# Design review: a minibinder for a Sphingobacterium DUF4269 protein

The starting design was a 70-residue minibinder that lay along an exposed strand of its target, a DUF4269 domain-containing protein from Sphingobacterium.

Target sequence: MKIDFRNINYLKLGNTKQRKTHKIITKYQLFEILNDYKPILVGTIPINIDIEESDVDIILQAHNLKKLTQLLLKSFAQFAQFRLSTFNNGALTSNFMLEDTLIEIYATDIDTEKQNGYLHMIKEYEILQARKDSFKMEIIKLKKQGIKTEPAFCKLLNISGDPYVELLNYIVQ

Starting binder: RHRSRRRTRHLDVVVPLSDEEFADALAEVREAVRAVRKDEQLRIEIVPSDDGVDLDAYERLMFPVREILR

Co-folded model of the target and the binder:
Amino acid sequence: MKIDFRNINYLKLGNTKQRKTHKIITKYQLFEILNDYKPILVGTIPINIDIEESDVDIILQAHNLKKLTQLLLKSFAQFAQFRLSTFNNGALTSNFMLEDTLIEIYATDIDTEKQNGYLHMIKEYEILQARKDSFKMEIIKLKKQGIKTEPAFCKLLNISGDPYVELLNYIVQ
Amino acid sequence: RHRSRRRTRHLDVVVPLSDEEFADALAEVREAVRAVRKDEQLRIEIVPSDDGVDLDAYERLMFPVREILR
Repeated sequence: MKIDFRNINYLKLGNTKQRKTHKIITKYQLFEILNDYKPILVGTIPINIDIEESDVDIILQAHNLKKLTQLLLKSFAQFAQFRLSTFNNGALTSNFMLEDTLIEIYATDIDTEKQNGYLHMIKEYEILQARKDSFKMEIIKLKKQGIKTEPAFCKLLNISGDPYVELLNYIVQ
Repeated sequence: RHRSRRRTRHLDVVVPLSDEEFADALAEVREAVRAVRKDEQLRIEIVPSDDGVDLDAYERLMFPVREILR
């Protein structure tokens, strides 16, 4: 069974964090508010390698970042821990807390299905589908020790070099 | 989302409450741009003042900051 990660329906029947994430996104209408920006939920929660600390990560495509900034402020500035950041590479991020859940929104002008956040998640999902559950458990163990996701995959797969680049080159058999 | 191993230099800018603070904030951003190394990323985070979130002040600051970063 293949998951369509472009919507959040698959979260409803998932683990505890996946179901909670679905409820939060739905209650606060995040995908409806962000509809014009091709939102995709990415990270570890969609692929069931989440840990207690896992945040909710949503990536966007936006060509008019001034307009997106106005939407983010109007929609989310009232929430706890609201922050808005910009990077010298042109990316825009917003962070805030919904109930006890930390949300991060990351926007560039790149199609969300071509952004690294999506590509890493899809590659990681493919690897998890091709491997035994013991592999998934080892990934989670490394992540609980503080190792980030892409480095954890590369460690178990014996991939040398920059994990954020080299994992994308890995061929899943 | 942390998809890079490049070191990120982080500058917090508190939403300014006066025109003088606004000018000072932009000067600080310009200095950070001059100081950032070629192997680093620069993240400018807009932090609300203790008085709460002023949407107009956020927006007023974000556009010039983004222009400096271009």

The binder's second strand paired with the target's, with backbone hydrogen bonds from L42, I44 and I46 to target N88, T86 and L84. Its second helix rested against target L65, T69, Q70 and L73, while its N-terminal loop reached target H120, D162 and Y164.

All structures here were generated by modelling, and all binding effects were predicted from them, not measured. Each step altered the working design, meaning the best binder up to that point.

## 1. R3→Q and E59→D

Binder R3 lay against target H120, and E59 hydrogen-bonded to target Q70. The pair of replacements weakened predicted affinity and was dropped. Q3 only grazed target Y164, and D59 lost the hydrogen bond, suggesting that one or both shorter side chains lacked reach.

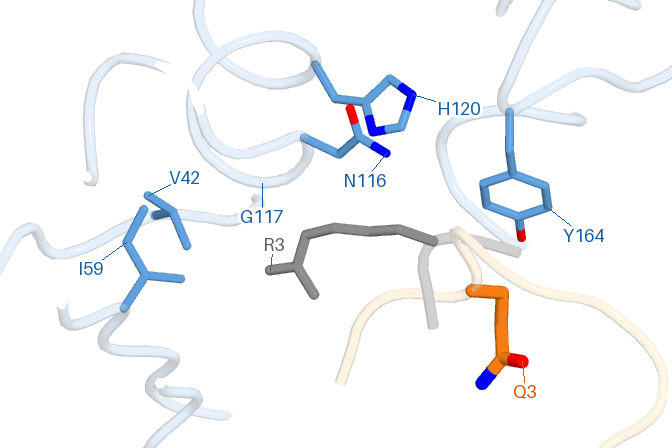
R3→Q, with the old side chain gray, the new one orange, and target residues including H120 and Y164 blue. Each close-up shows one of several predicted models, with close polar atoms joined by dashes; some don't hold up in repeat predictions, and the text doesn't count them.

## 2. L42→K and L69→D

Binder L42 paired with target N88, and L69 rested on target T86 and N88. In this binder, the replacements were a large predicted setback. The variant could not be placed reliably; charges at two packing positions may have been hard to accommodate.

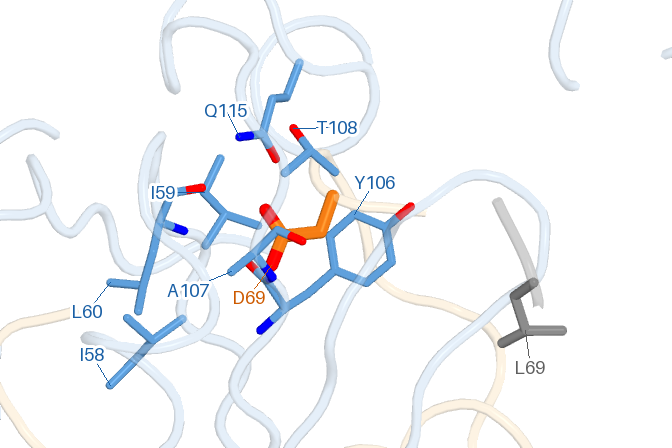
L69→D laid onto the earlier pose, with target I58, I59, L60 and Y106.

## 3. R5→S, I44→V and E59→A

Binder R5 touched target D162 and Y164, I44 paired with target T86, and E59 bonded to target Q70. Introduced into the working design, the trio produced a large loss in computed binding. No dependable pose emerged to explain it, although alanine could not have kept glutamate's side-chain hydrogen bond.

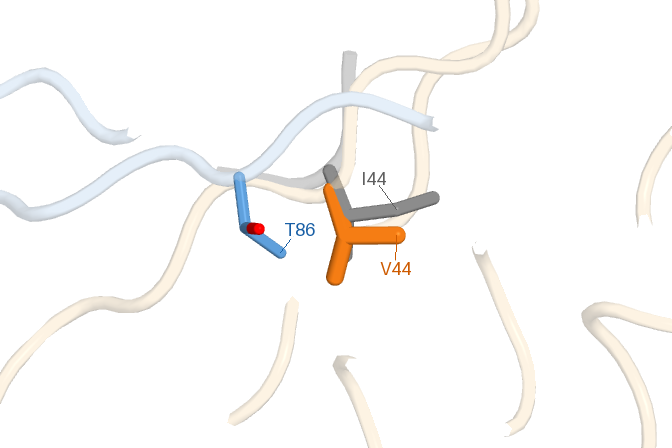
I44→V beside target T86.

## 4. R3→Q, V53→L and E59→D

Binder R3 and E59 engaged target H120 and Q70, while V53 brushed target A77. The variant was predicted to bind worse. L53 settled against A77, and D59 kept the Q70 bond and added a salt bridge to target K66. Q3 found no steady partner, which perhaps outweighed those additions.

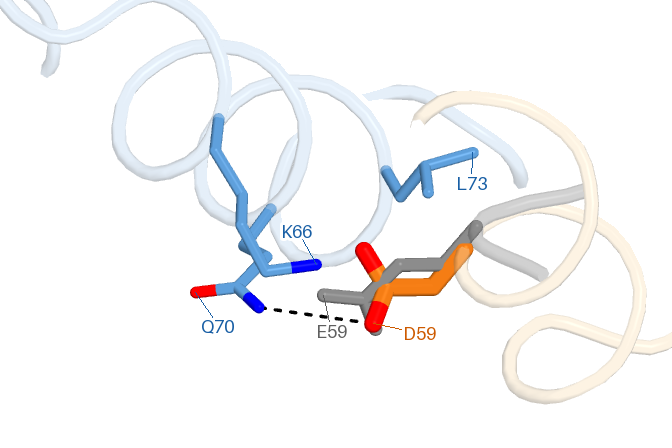
E59→D with target K66, Q70 and L73.

## 5. E45→K, P48→L and L55→V

Binder E45 formed a salt bridge with target R83, P48 touched the same arginine, and L55 met target L73. Introducing these replacements was expected to lower binding sharply. K45 put positive charge beside R83, L48 only skimmed target F82, and V55 still reached L73. Repulsion was a plausible cause, though it was not isolated.

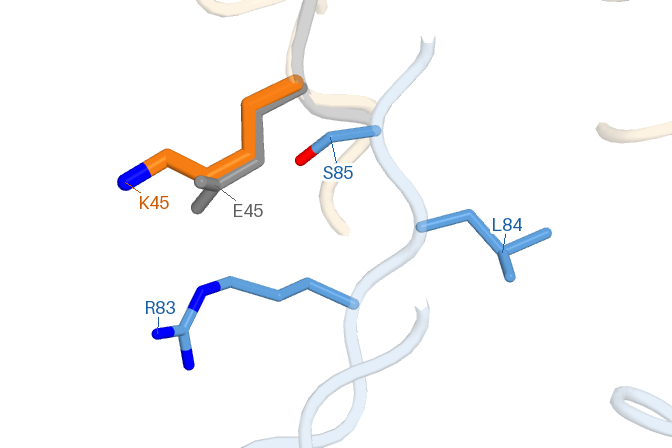
E45→K with target R83, L84 and S85.

## 6. V36→L and V53→L

Binder V36 and V53 made glancing contact with target N88 and A77, respectively. The computed verdict was a loss in affinity. L36 remained marginal, L53 packed against A77, and binder F63 gained contact with target K66. These contacts did not explain the loss.

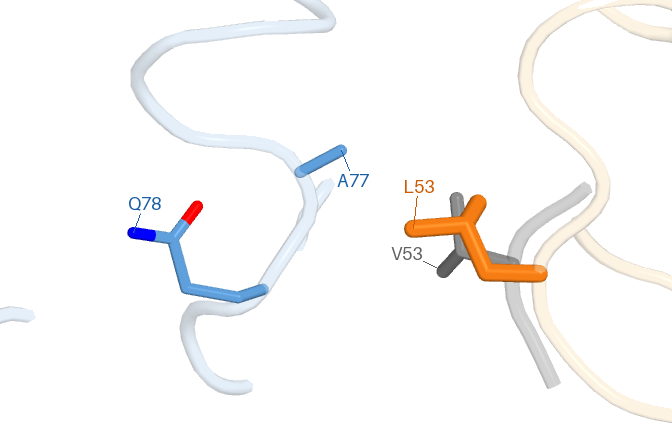
V53→L with target A77 and Q78.

## 7. R3→Q, I44→L and L55→A

Binder R3, I44 and L55 met target H120, T86 and L73, respectively. The replacements greatly weakened predicted affinity. L44 and A55 kept those partners, but the binder shifted, leaving Q3 loosely near target F87, N89 and Y106. Binder R5 lost target D162, so a displaced loop may have contributed.

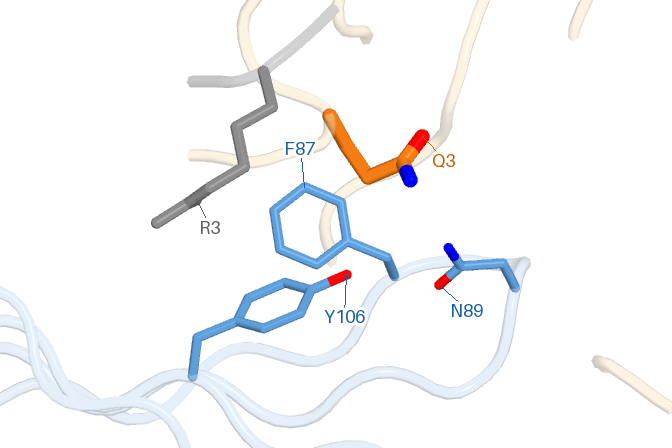
R3→Q with target F87, N89 and Y106, the old binder laid onto the new pose.

## 8. R3→N and E59→R

Binder R3 leaned on target H120, and E59 bonded to target Q70. Together, the replacements were a severe setback for modelled binding, and no trustworthy pose resulted. Asparagine may have been too short, and arginine may have been repelled by nearby target K66.

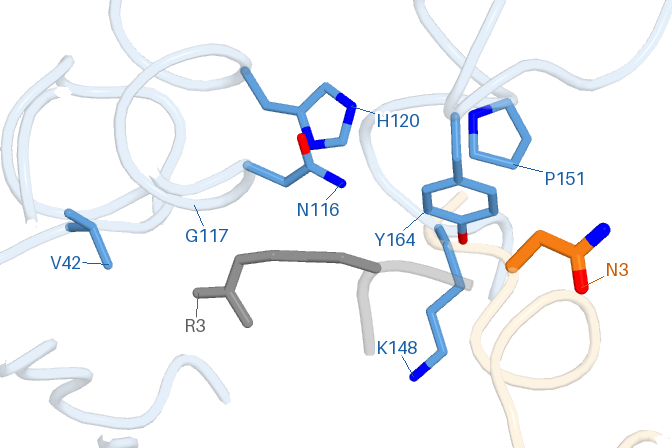
R3→N laid onto the earlier pose, with target N116, G117, H120 and Y164.

## 9. S4→M and M62→H

Binder S4 grazed target Y164, while M62 covered target T69, L84 and T86. In the working design, the pair produced a predicted loss in binding. M4 reached target F87, and H62 hydrogen-bonded to T69 but left T86. A polar ring possibly suited this partly hydrophobic patch less than flexible methionine did.

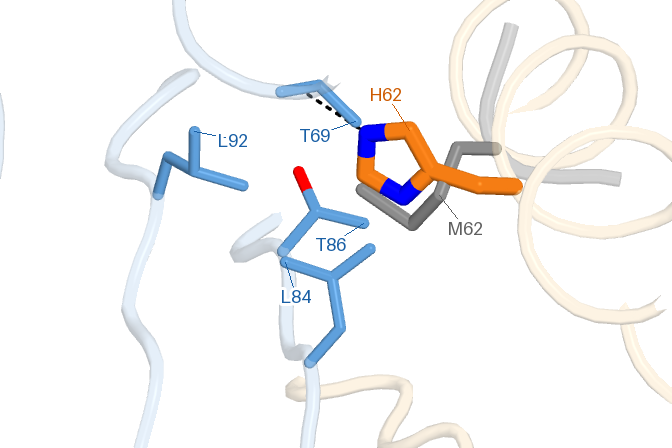
M62→H among target T69, L84, T86 and L92.

## 10. I44→V, E45→K and E59→D

Binder I44, E45 and E59 engaged target T86, R83 and Q70, respectively. This variant was predicted to bind far worse. Its placement was too uncertain to read contacts, but the charge conflict of step 5 may have recurred.

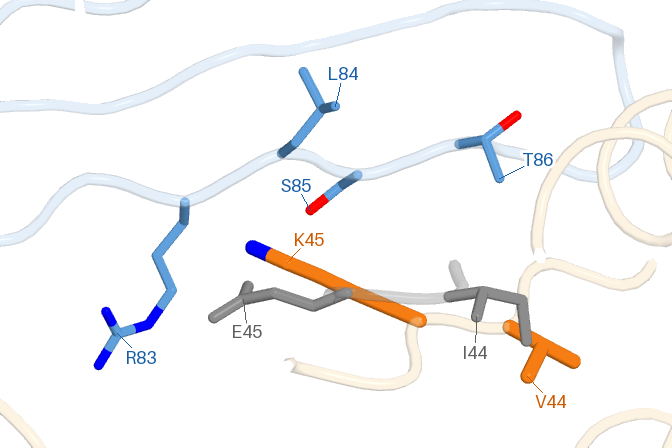
E45→K and I44→V laid onto the earlier pose, along target R83 to T86.

## 11. L42→F and E59→D

Binder L42 paired with target N88, and E59 bonded to target Q70. Introducing the pair lowered computed binding, so the starting binder remained the working design. Both interactions survived, and D59 bridged to target K66. Binder P48 lost target R83, but the contacts gave no clear explanation.

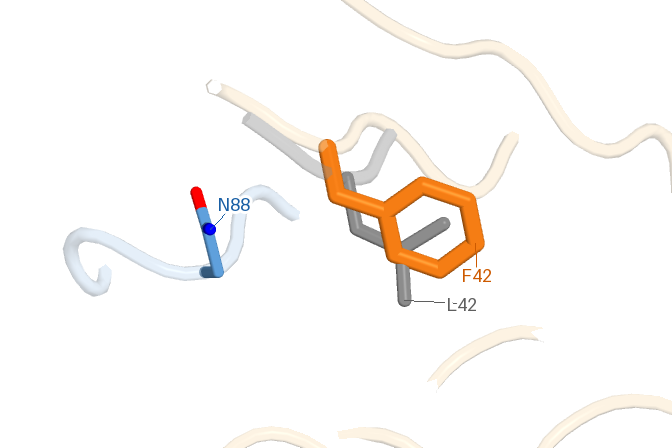
L42→F beside target N88.

## 12. R5→S and Q41→L

Binder R5 rested on target D162 and Y164, while Q41 scarcely reached target N88 and N89. The prediction read as a gain in affinity, and both replacements were carried forward. S5 hydrogen-bonded to D162, L41 packed against N89, and binder L69 picked up target F87. Either the hydroxyl's bond to an acidic residue or the closer packing could have helped; R5→S had also appeared in the losing step 3.

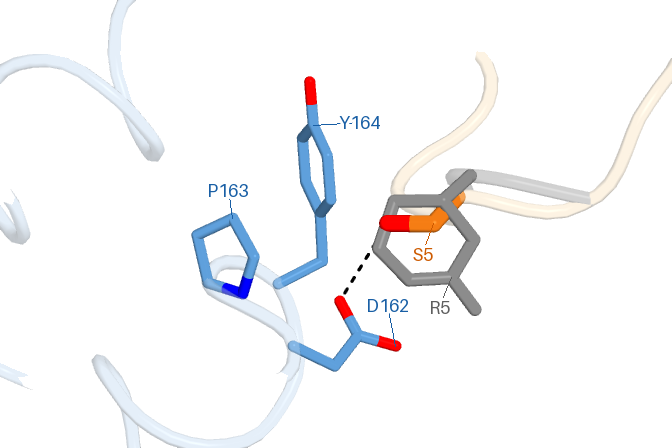
R5→S with target D162, P163 and Y164.

## 13. R1→G and E45→I

In the new working design, R1 brushed target E104 and Y106, and E45 bridged to target R83. The replacements left predicted affinity about as it was and were not kept. G1 made a backbone hydrogen bond to E104, and I45 still lay against R83. The salt bridge thus seemed dispensable, unless the new bond compensated.

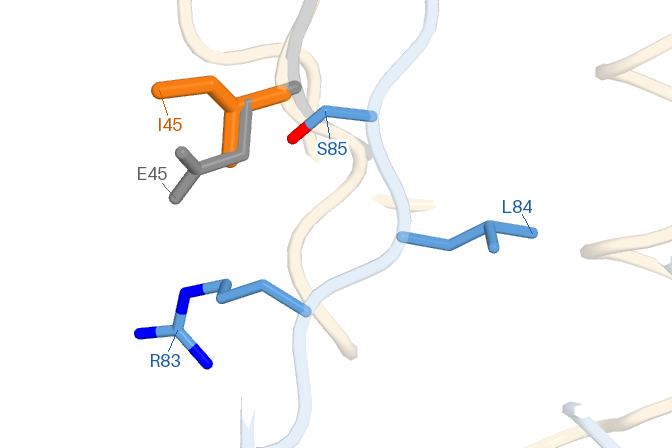
E45→I with target R83, L84 and S85.

## 14. R3→M, S4→M and E59→D

Binder R3 touched target N116, G117 and H120, S4 grazed target Y164, and E59 bonded to target Q70. The combination was a predicted setback for binding. M3 and M4 turned to target Y106 and F87, while the hydrogen bonds to target D162 and Q70 disappeared. The new hydrophobic contacts apparently did not repay those losses.

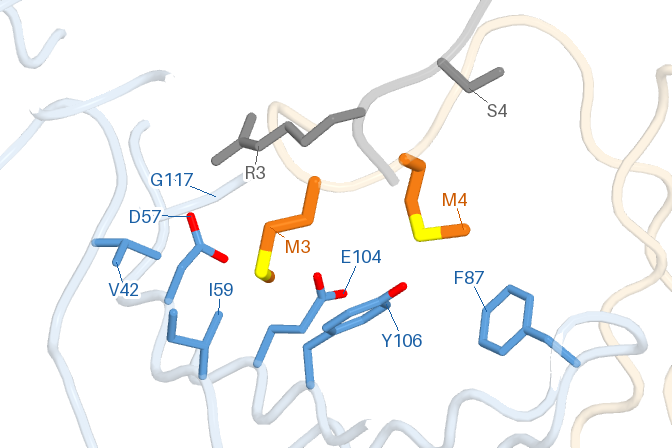
R3→M and S4→M with target F87, E104, Y106 and G117.

## 15. L41→A, E45→D and Y58→R

Binder L41 touched target N89, E45 bridged to target R83, and Y58 covered target L73, F82 and L84. Introduced into the working design, these produced a large predicted loss. D45 kept the bridge, but A41 lost N89 and R58 lost L84, while binder R43 came close to the like-charged R83. Reduced packing and a charge on a hydrophobic patch were likely contributors.

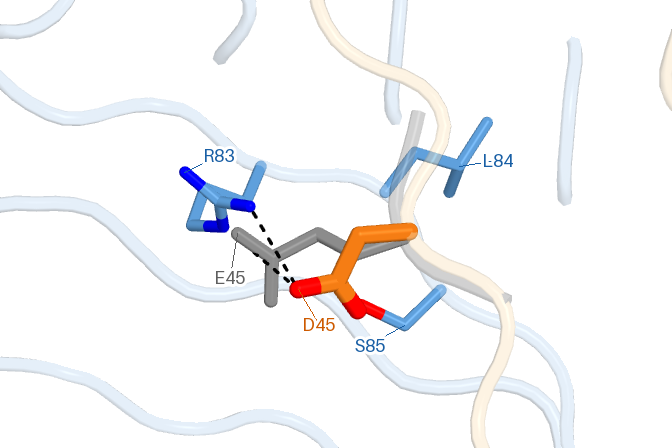
E45→D with target R83, L84 and S85.

## 16. R1→W, H2→F and L42→I

Binder R1 skimmed target E104 and Y106, H2 lay on target F87 and Y106, and L42 paired with target N88. The variant was predicted to bind about as well and was not adopted. W1 spread across target V42, D57, E104 and Y106, hydrogen-bonding to E104; F2 added target N89, and I42 preserved the pairing. Why the extra contact brought no benefit was unclear.

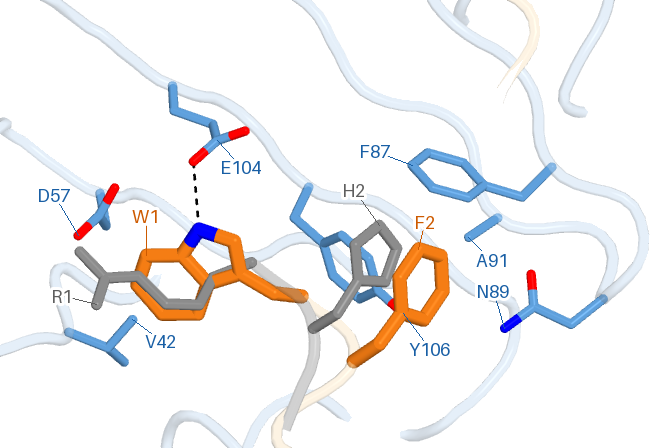
R1→W and H2→F with target V42, D57, F87, N89, E104 and Y106.

## 17. H2→I, R3→Y and L55→R

Binder H2 touched target F87 and Y106, R3 met target N116, G117 and H120, and L55 rested on target L73. Introducing the three raised predicted binding, and all were kept. Each retained its partners, while Y3 added target E150 and Y164 and R55 added target K74. Tyrosine's broad ring and arginine's long stem may have covered more surface, but their effects were not separated.

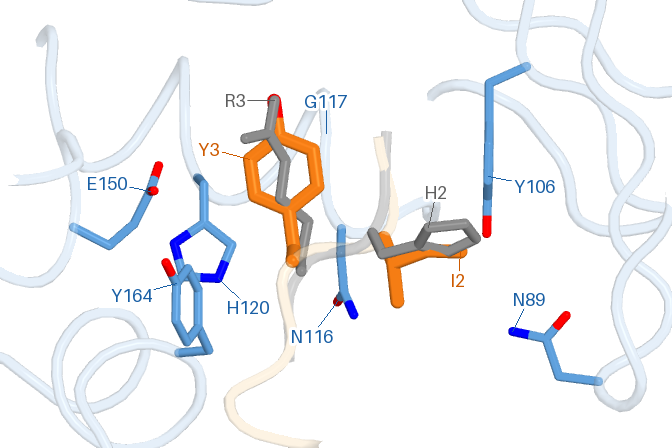
R3→Y and H2→I with target Y106, N116, H120, E150 and Y164.

## The resulting design and what the target favored

The best design came from step 17 and was predicted to bind far better than the start. It carried H2→I, R3→Y, R5→S, Q41→L and L55→R.

Final binder: RIYSSRRTRHLDVVVPLSDEEFADALAEVREAVRAVRKDELLRIEIVPSDDGVDRDAYERLMFPVREILR

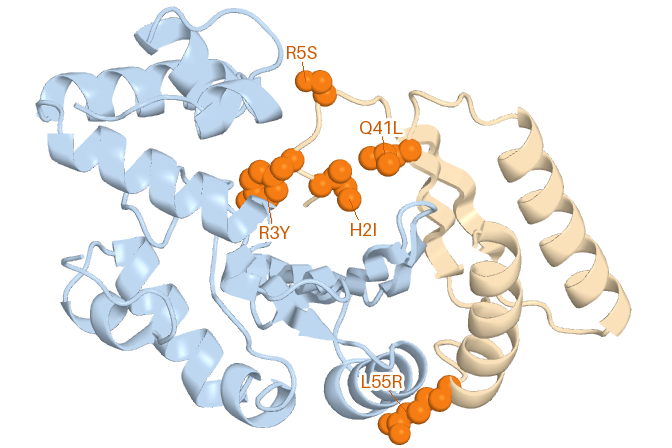
The final complex, with the target pale blue, the binder pale orange, and side chains changed from the start as orange spheres.

The predictions favored a binder strand paired through positions 42, 44 and 46 with target N88, T86 and L84, flanked by leucine at 41 against target N89. Binder R43 hydrogen-bonded to target S85 and N95, and R66 to target T86 and G90, though neither was varied. On the binder helix, the favored set was a long side chain at 55, uncharged packing residues at 58, 62 and 69, and glutamate at 59 for target Q70. In the binder loop, it was isoleucine at 2 on target F87 and Y106, tyrosine at 3 by target H120 and Y164, and serine at 5 for target D162. Position 1 tolerated both glycine and tryptophan.

The predictions disfavored lysine at binder 45 opposite target R83, shortening position 55, and charges at 42, 58 or 69. Every variant that replaced binder E59, or put glutamine, asparagine or methionine at 3, also fared worse. Because replacements always came in groups, these preferences remained inferences about individual positions.